Mutations in a nanobody designed against a stress tolerance protein

The target was a NirD/YgiW/YdeI family stress tolerance protein from Myxococcota, or possibly one domain of it.

Target sequence: MAKLRGTVRRSDLEGGTWQLETDQGERYQLTGKLDGARDGGKVELDGKVDRSAMSFQMTAPIFKVNKLKALP

Starting nanobody, numbered sequentially along the chain: QVQLQESGGGLVQPGGSLRLSCAASGRISSASFKSWFRQAPGKEREFVAVAGASAGLTFYADSVQGRFTVSRDDAKNTVYLQMNSLKPEDTAVYYCAILEFRSGGPPLRYWGQGTQVTVSA

Computed backbone of the complex, before any changes:
Amino acid sequence: MAKLRGTVRRSDLEGGTWQLETDQGERYQLTGKLDGARDGGKVELDGKVDRSAMSFQMTAPIFKVNKLKALP
Amino acid sequence: QVQLQESGGGLVQPGGSLRLSCAASGRISSASFKSWFRQAPGKEREFVAVAGASAGLTFYADSVQGRFTVSRDDAKNTVYLQMNSLKPEDTAVYYCAILEFRSGGPPLRYWGQGTQVTVSA
């Protein structure tokens, strides 16, 4: 399990997905429990990286969210 | 244009160790994933390990977990793969790969040319 902090963005690529831009500037694609996500919202996420989705096409890693906490 | 160059590959006996290095010819932002992939003959290229920008954010393929360690030194523009307890099934060409994020625009993708690792008696 890991914690990530950053800003969520709604991406229209690939049918409207959520991404996290971390405070360090890297991006993850998000799956899982995203209730309460708002475009531009700051969050702290608990979850895990989906290692099975790592691809030689070098897309952003997938982070499967277990818990989303909105931050002010 | 930034180029990646791997080194440290070679022939090693089962149970042995190798350390791979990957040097970038120019500066790459710390907002990046630095990773290793490998490709065995007749198989698709597969993920091995990745180091994210945050300390402690490393992830490994199940087949190498506990045996391989990825690390990065952003000041030296390098990423490393320490490979311990090597098995014949680890035989492959190993590739360094970096996904660099930029503000405003798609990320940049960099691949090295690969270094051969052969594990054989």

All structures and binding outcomes here are computed predictions, and none comes from an assay.

The starting nanobody served as the reference, the best design so far on which each variant was built. The first mutation was A to S at position 53, in CDR2, where alanine lay against target Q24 and made a backbone hydrogen bond to target E26. The variant was predicted to keep about the same affinity, and the reference stood. Serine added a hydrogen bond to E26 but gave up the Q24 packing, apparently an even trade.

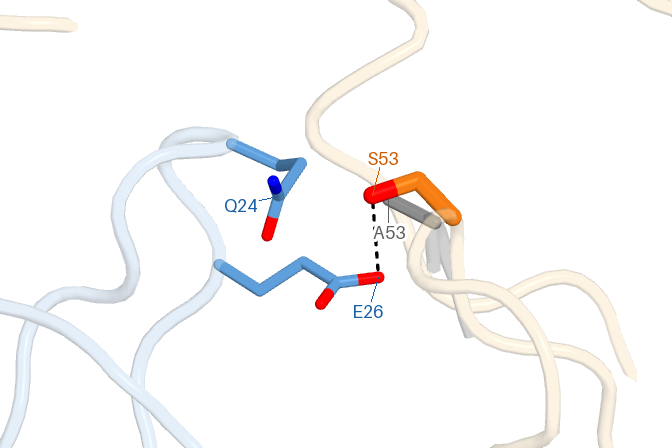
A to S at position 53 near target Q24 and E26, with the old side chain gray, the new one orange and target residues blue. Each close-up shows one of several predicted models, with close polar atoms joined by dashes; the text follows the consensus of the predictions, so the two can differ.

In CDR3, F to Y at position 101 was paired with G to R at position 104. The phenylalanine rested on target E26 and R27, while the glycine had no steady contact. Relative to the reference, the pair greatly weakened the predicted association. No reliable pose emerged, and this variant alone could not separate the two mutations.

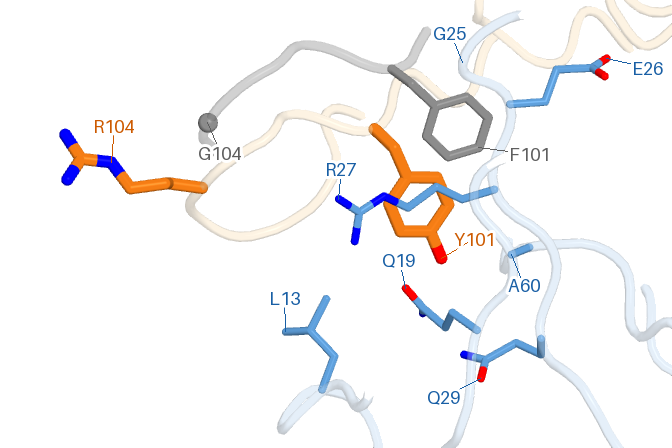
F to Y at position 101 and G to R at position 104, with target residues including E26 and R27.

Another CDR3 variant combined L to Y at position 99, which packed on target M58, with F to V at position 101, over target E26 and R27. Following these mutations, the nanobody was expected to bind far more weakly, and its placement became uncertain. Crowding by tyrosine or the missing phenyl ring could have been responsible.

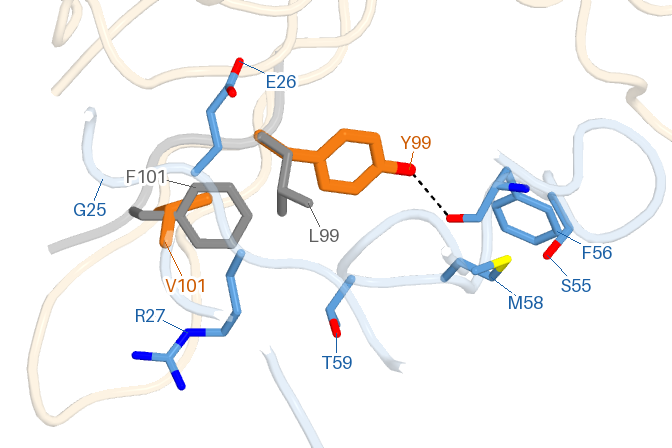
L to Y at position 99 and F to V at position 101, with target residues including E26, R27 and M58.

G to S at position 52 altered a CDR2 residue that only grazed target E26. The variant was predicted to retain roughly the affinity of the reference and was not adopted. Serine merely brushed target E26 and Y28, and new contacts between nanobody S54 and target T22 brought no evident benefit.

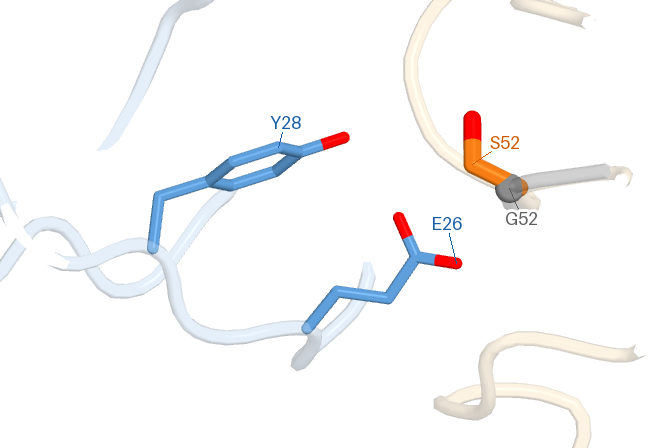
G to S at position 52, with target E26 and Y28.

G to R at position 52 put a long, positive side chain at the same site beside target E26. Relative to the reference, it weakened the predicted association and left no dependable pose. Arginine can pair with glutamate, but this site probably had room only for something small.

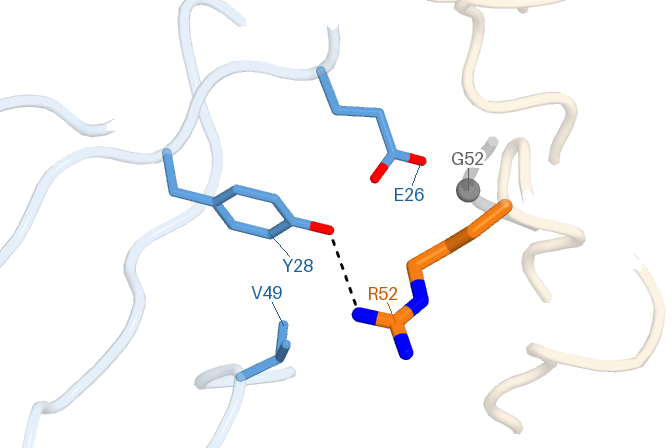
G to R at position 52, with target E26, Y28 and V49.

F to Y at position 33 added a hydroxyl to a CDR1 ring nestled against target E26, Y28 and P61. Following the mutation, modelled binding was much weaker, with no trustworthy pose. The hydroxyl may have clashed or been buried without a partner.

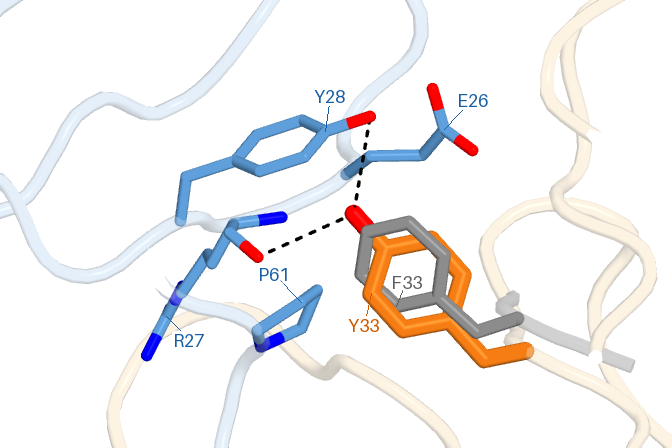
F to Y at position 33, with target E26, R27, Y28 and P61.

S to Y at position 35, in CDR1, was combined with S to Q at position 54, in CDR2. The first serine scarcely reached target M58, and the second hydrogen-bonded to target Q24. The variant was predicted to gain affinity and became the reference. Nanobody Y35 packed on M58 and A53 gained packing on target E26, although Q54 only skimmed Q24, and nanobody V50 and L57 lost their packing on target M54 and L4, respectively. Aromatic rings suit the polarizable side chain of methionine, which may explain the gain, but neither mutation was tested alone.

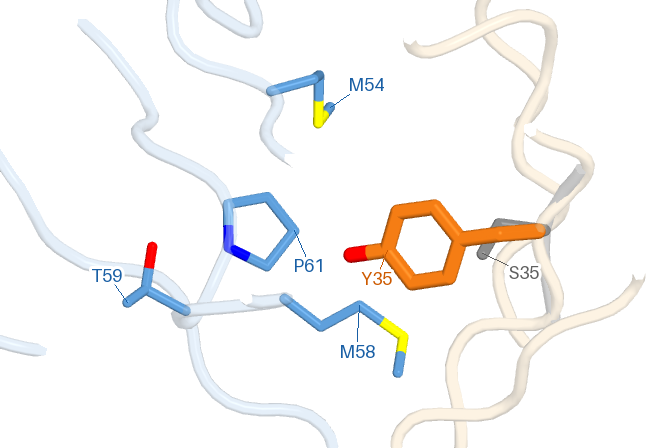
S to Y at position 35, with target M54, M58, T59 and P61.

F to Y at position 101 was then made singly, in the ring lying on target E26 and R27. Relative to the new reference, it sharply weakened the predicted association, and no pose could be trusted. The hydroxyl thus did harm without the arginine at position 104, perhaps because the ring already filled its space.

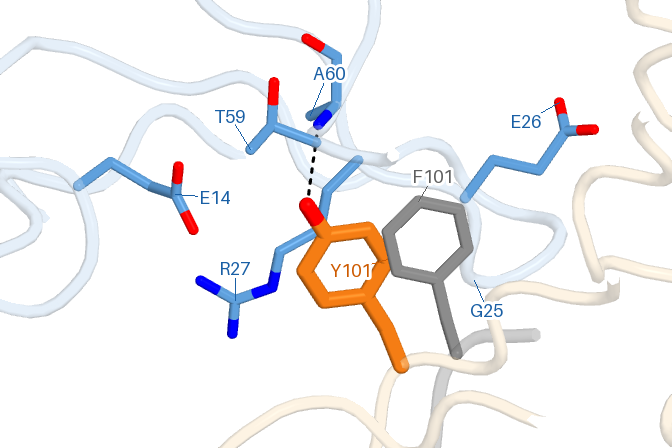
F to Y at position 101, with target residues including G25, E26 and R27.

F to W at position 59 enlarged a CDR2 ring that now contacted target V49 and R51. Following the mutation, the nanobody was expected to bind more strongly, and this variant became the reference. Tryptophan kept both contacts and also reached target Y28, so the broader indole probably covered surface that phenylalanine had left open.

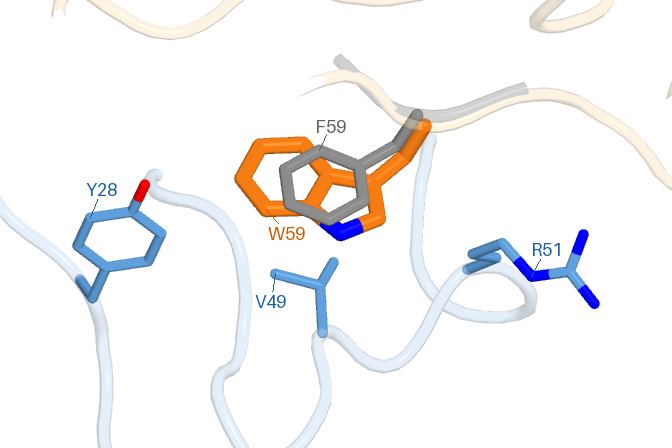
F to W at position 59, with target Y28, V49 and R51.

G to S at position 52 was revisited, with the glycine still only grazing target E26. The variant was predicted to gain affinity and replaced the reference. This time serine hydrogen-bonded to E26, and nanobody Q54 bonded to the backbone of target K3. Since the same mutation had been neutral before, the intervening changes may have positioned the loop to make use of the hydroxyl.

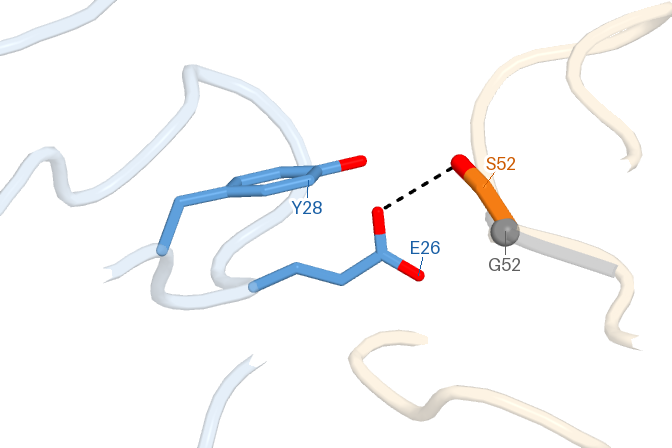
G to S at position 52, with target E26 and Y28.

L to V at position 99 was paired with P to V at position 107, both in CDR3. The leucine packed on target M58, and the proline lightly touched target R27. Relative to the reference, the pair greatly weakened the predicted association. The valines kept those contacts, but hydrogen bonds from nanobody S52 to target E26 and from the nanobody G105 backbone to R27 disappeared. Either mutation might have reshaped the loop.

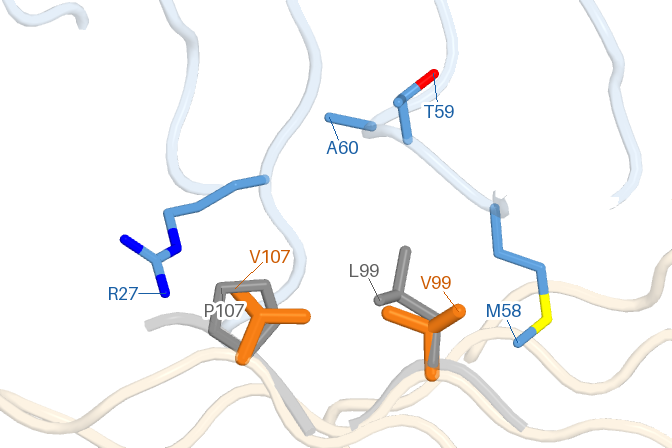
L to V at position 99 and P to V at position 107, with target R27, M58, T59 and A60.

L to I at position 99 exchanged the leucine on target M58 for its isomer. Following the mutation, computed binding was far weaker, and the reference stood. Isoleucine hardly reached M58, and the bond from nanobody S52 to target E26 was lost. Like valine and tyrosine, it was hydrophobic but differently shaped, suggesting that the exact form of leucine mattered.

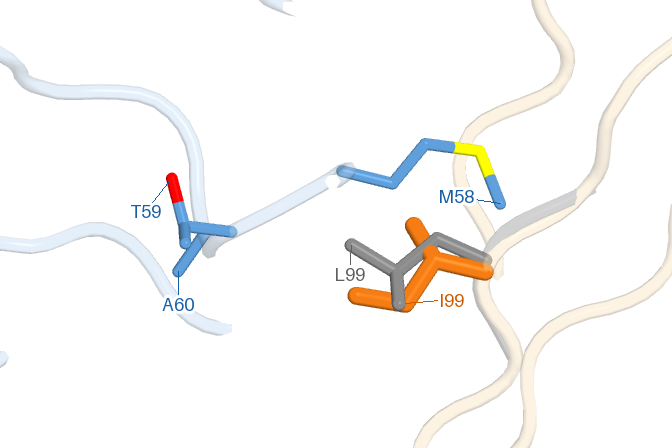
L to I at position 99, with target M58, T59 and A60.

R to N at position 109 shortened a CDR3 side chain that packed on target M58 and hydrogen-bonded to the backbone of target Q57 and M58. The variant was predicted to lose affinity and was set aside. Asparagine kept the packing but neither bond, probably for lack of reach, and the nanobody S52 bond also vanished.

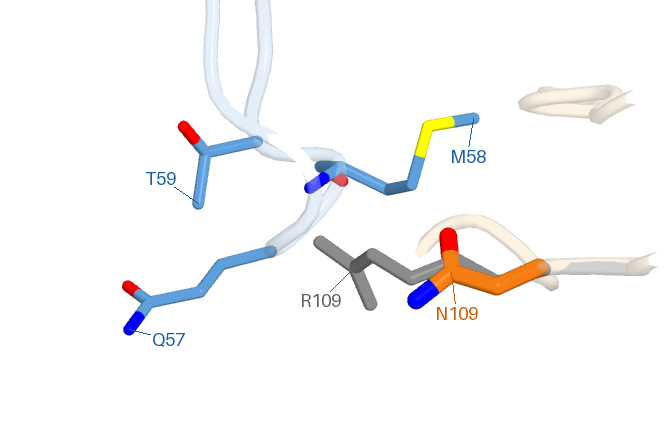
R to N at position 109, with target Q57, M58 and T59.

A to F at position 31 enlarged a CDR1 residue resting on target G25. Relative to the reference, it greatly weakened the predicted association. The ring kept G25 and, along with nanobody Q54, packed on target Q24. However, nanobody S52 lost its bond and A53 its packing with target E26, while nanobody L99 left target M58. The added bulk may have levered the surfaces apart.

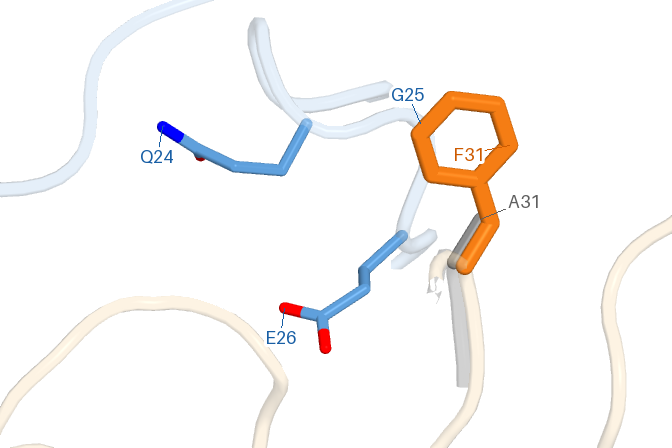
A to F at position 31, with target Q24, G25 and E26.

V to L at position 50, in CDR2, was combined with P to R at position 107, in CDR3. The old residues made only glancing contact with target M54 and R27, respectively. Following these mutations, the nanobody was expected to bind more weakly, and neither was kept. Leucine packed on target M54 and P61, and nanobody F33 reached R27, but the new arginine sat close to the like charge of R27, and the nanobody S52 and G105 hydrogen bonds were lost. Repulsion was a plausible cause, though the effect of the leucine remained unknown.

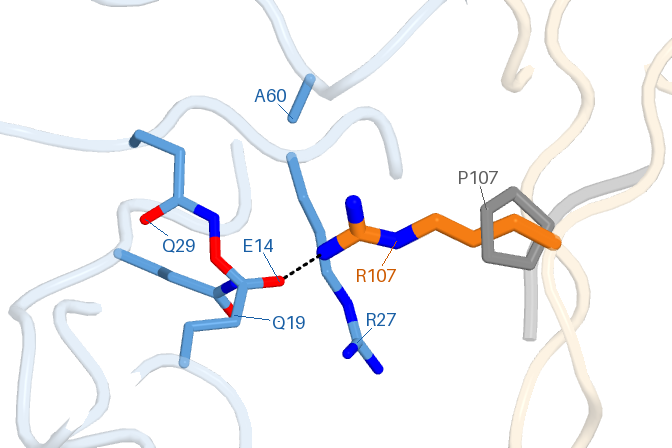
P to R at position 107, with target residues including E14, R27 and Q29.

A to G at position 53 removed the methyl group from a residue packed on target Q24 and E26. The variant was predicted to lose affinity and was not carried forward. Its backbone bond to E26 survived, but the packing and the bond from nanobody Q54 to target K3 did not. Since serine had been tolerated earlier, a small side chain here probably helped to steady the loop.

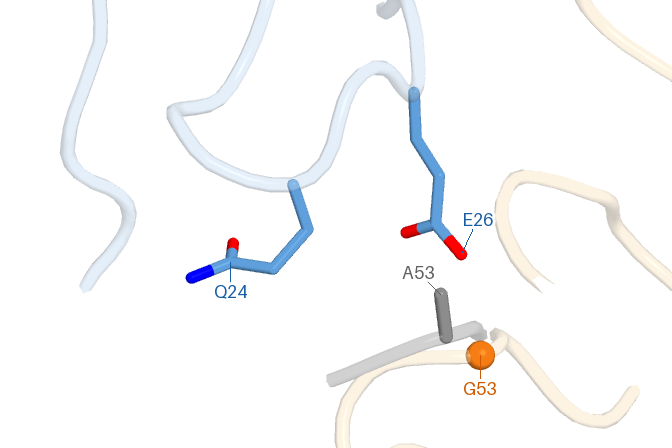
A to G at position 53, with target Q24 and E26.

F to K at position 33 was paired with R to Y at position 102, in CDR3. The phenylalanine lay against target E26, Y28 and P61, while the arginine only brushed target R27. Relative to the reference, the pair severely weakened the predicted association and gave no reliable pose. Lysine may have been a poor fit for a site that also disfavored tyrosine, but its effect was not isolated.

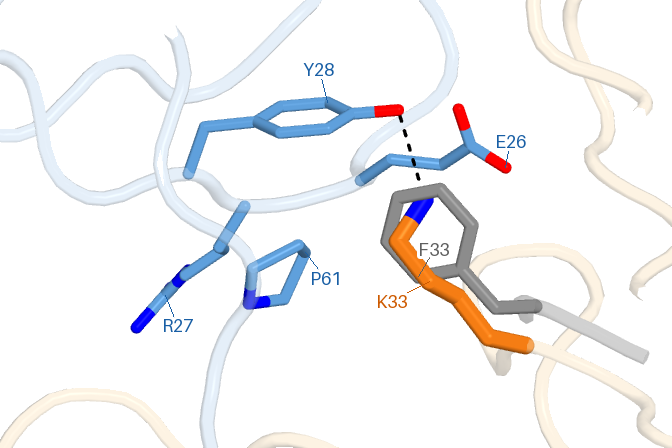
F to K at position 33, with target E26, R27, Y28 and P61.

The best design therefore carried S to Y at position 35, G to S at position 52, S to Q at position 54 and F to W at position 59. It had a confidently modelled interface and was predicted to bind far more strongly than the starting nanobody.

Final sequence: QVQLQESGGGLVQPGGSLRLSCAASGRISSASFKYWFRQAPGKEREFVAVASAQAGLTWYADSVQGRFTVSRDDAKNTVYLQMNSLKPEDTAVYYCAILEFRSGGPPLRYWGQGTQVTVSA

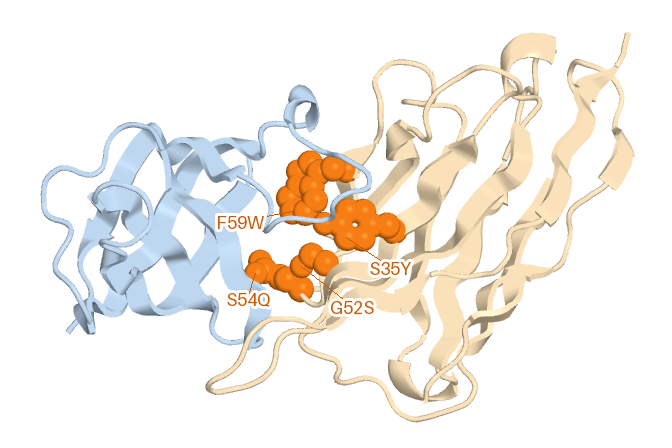
The final complex, with the target pale blue, the nanobody pale orange and the side chains that differ from the start as orange spheres.

The predictions favored closely fitted packing around target M54, F56 and M58. Nanobody L99 and Y35 lay on M58, and R109 supplied the length to bond to the target backbone there. Nanobody F37, R45, F47, A97 and W111 completed this patch, and Y60 and D62 held target R51, though none of these was varied. Around target Q24 to Y28, the predictions favored phenylalanine at nanobody positions 33 and 101, small residues at 31 and 53, a serine at 52 bonded to E26, and tryptophan at 59 spanning Y28, V49 and R51. They argued against hydroxyls on the two phenylalanines, bulk at 31 or 52, glycine at 53, reshaping L99 and, less certainly, positive charge beside target R27.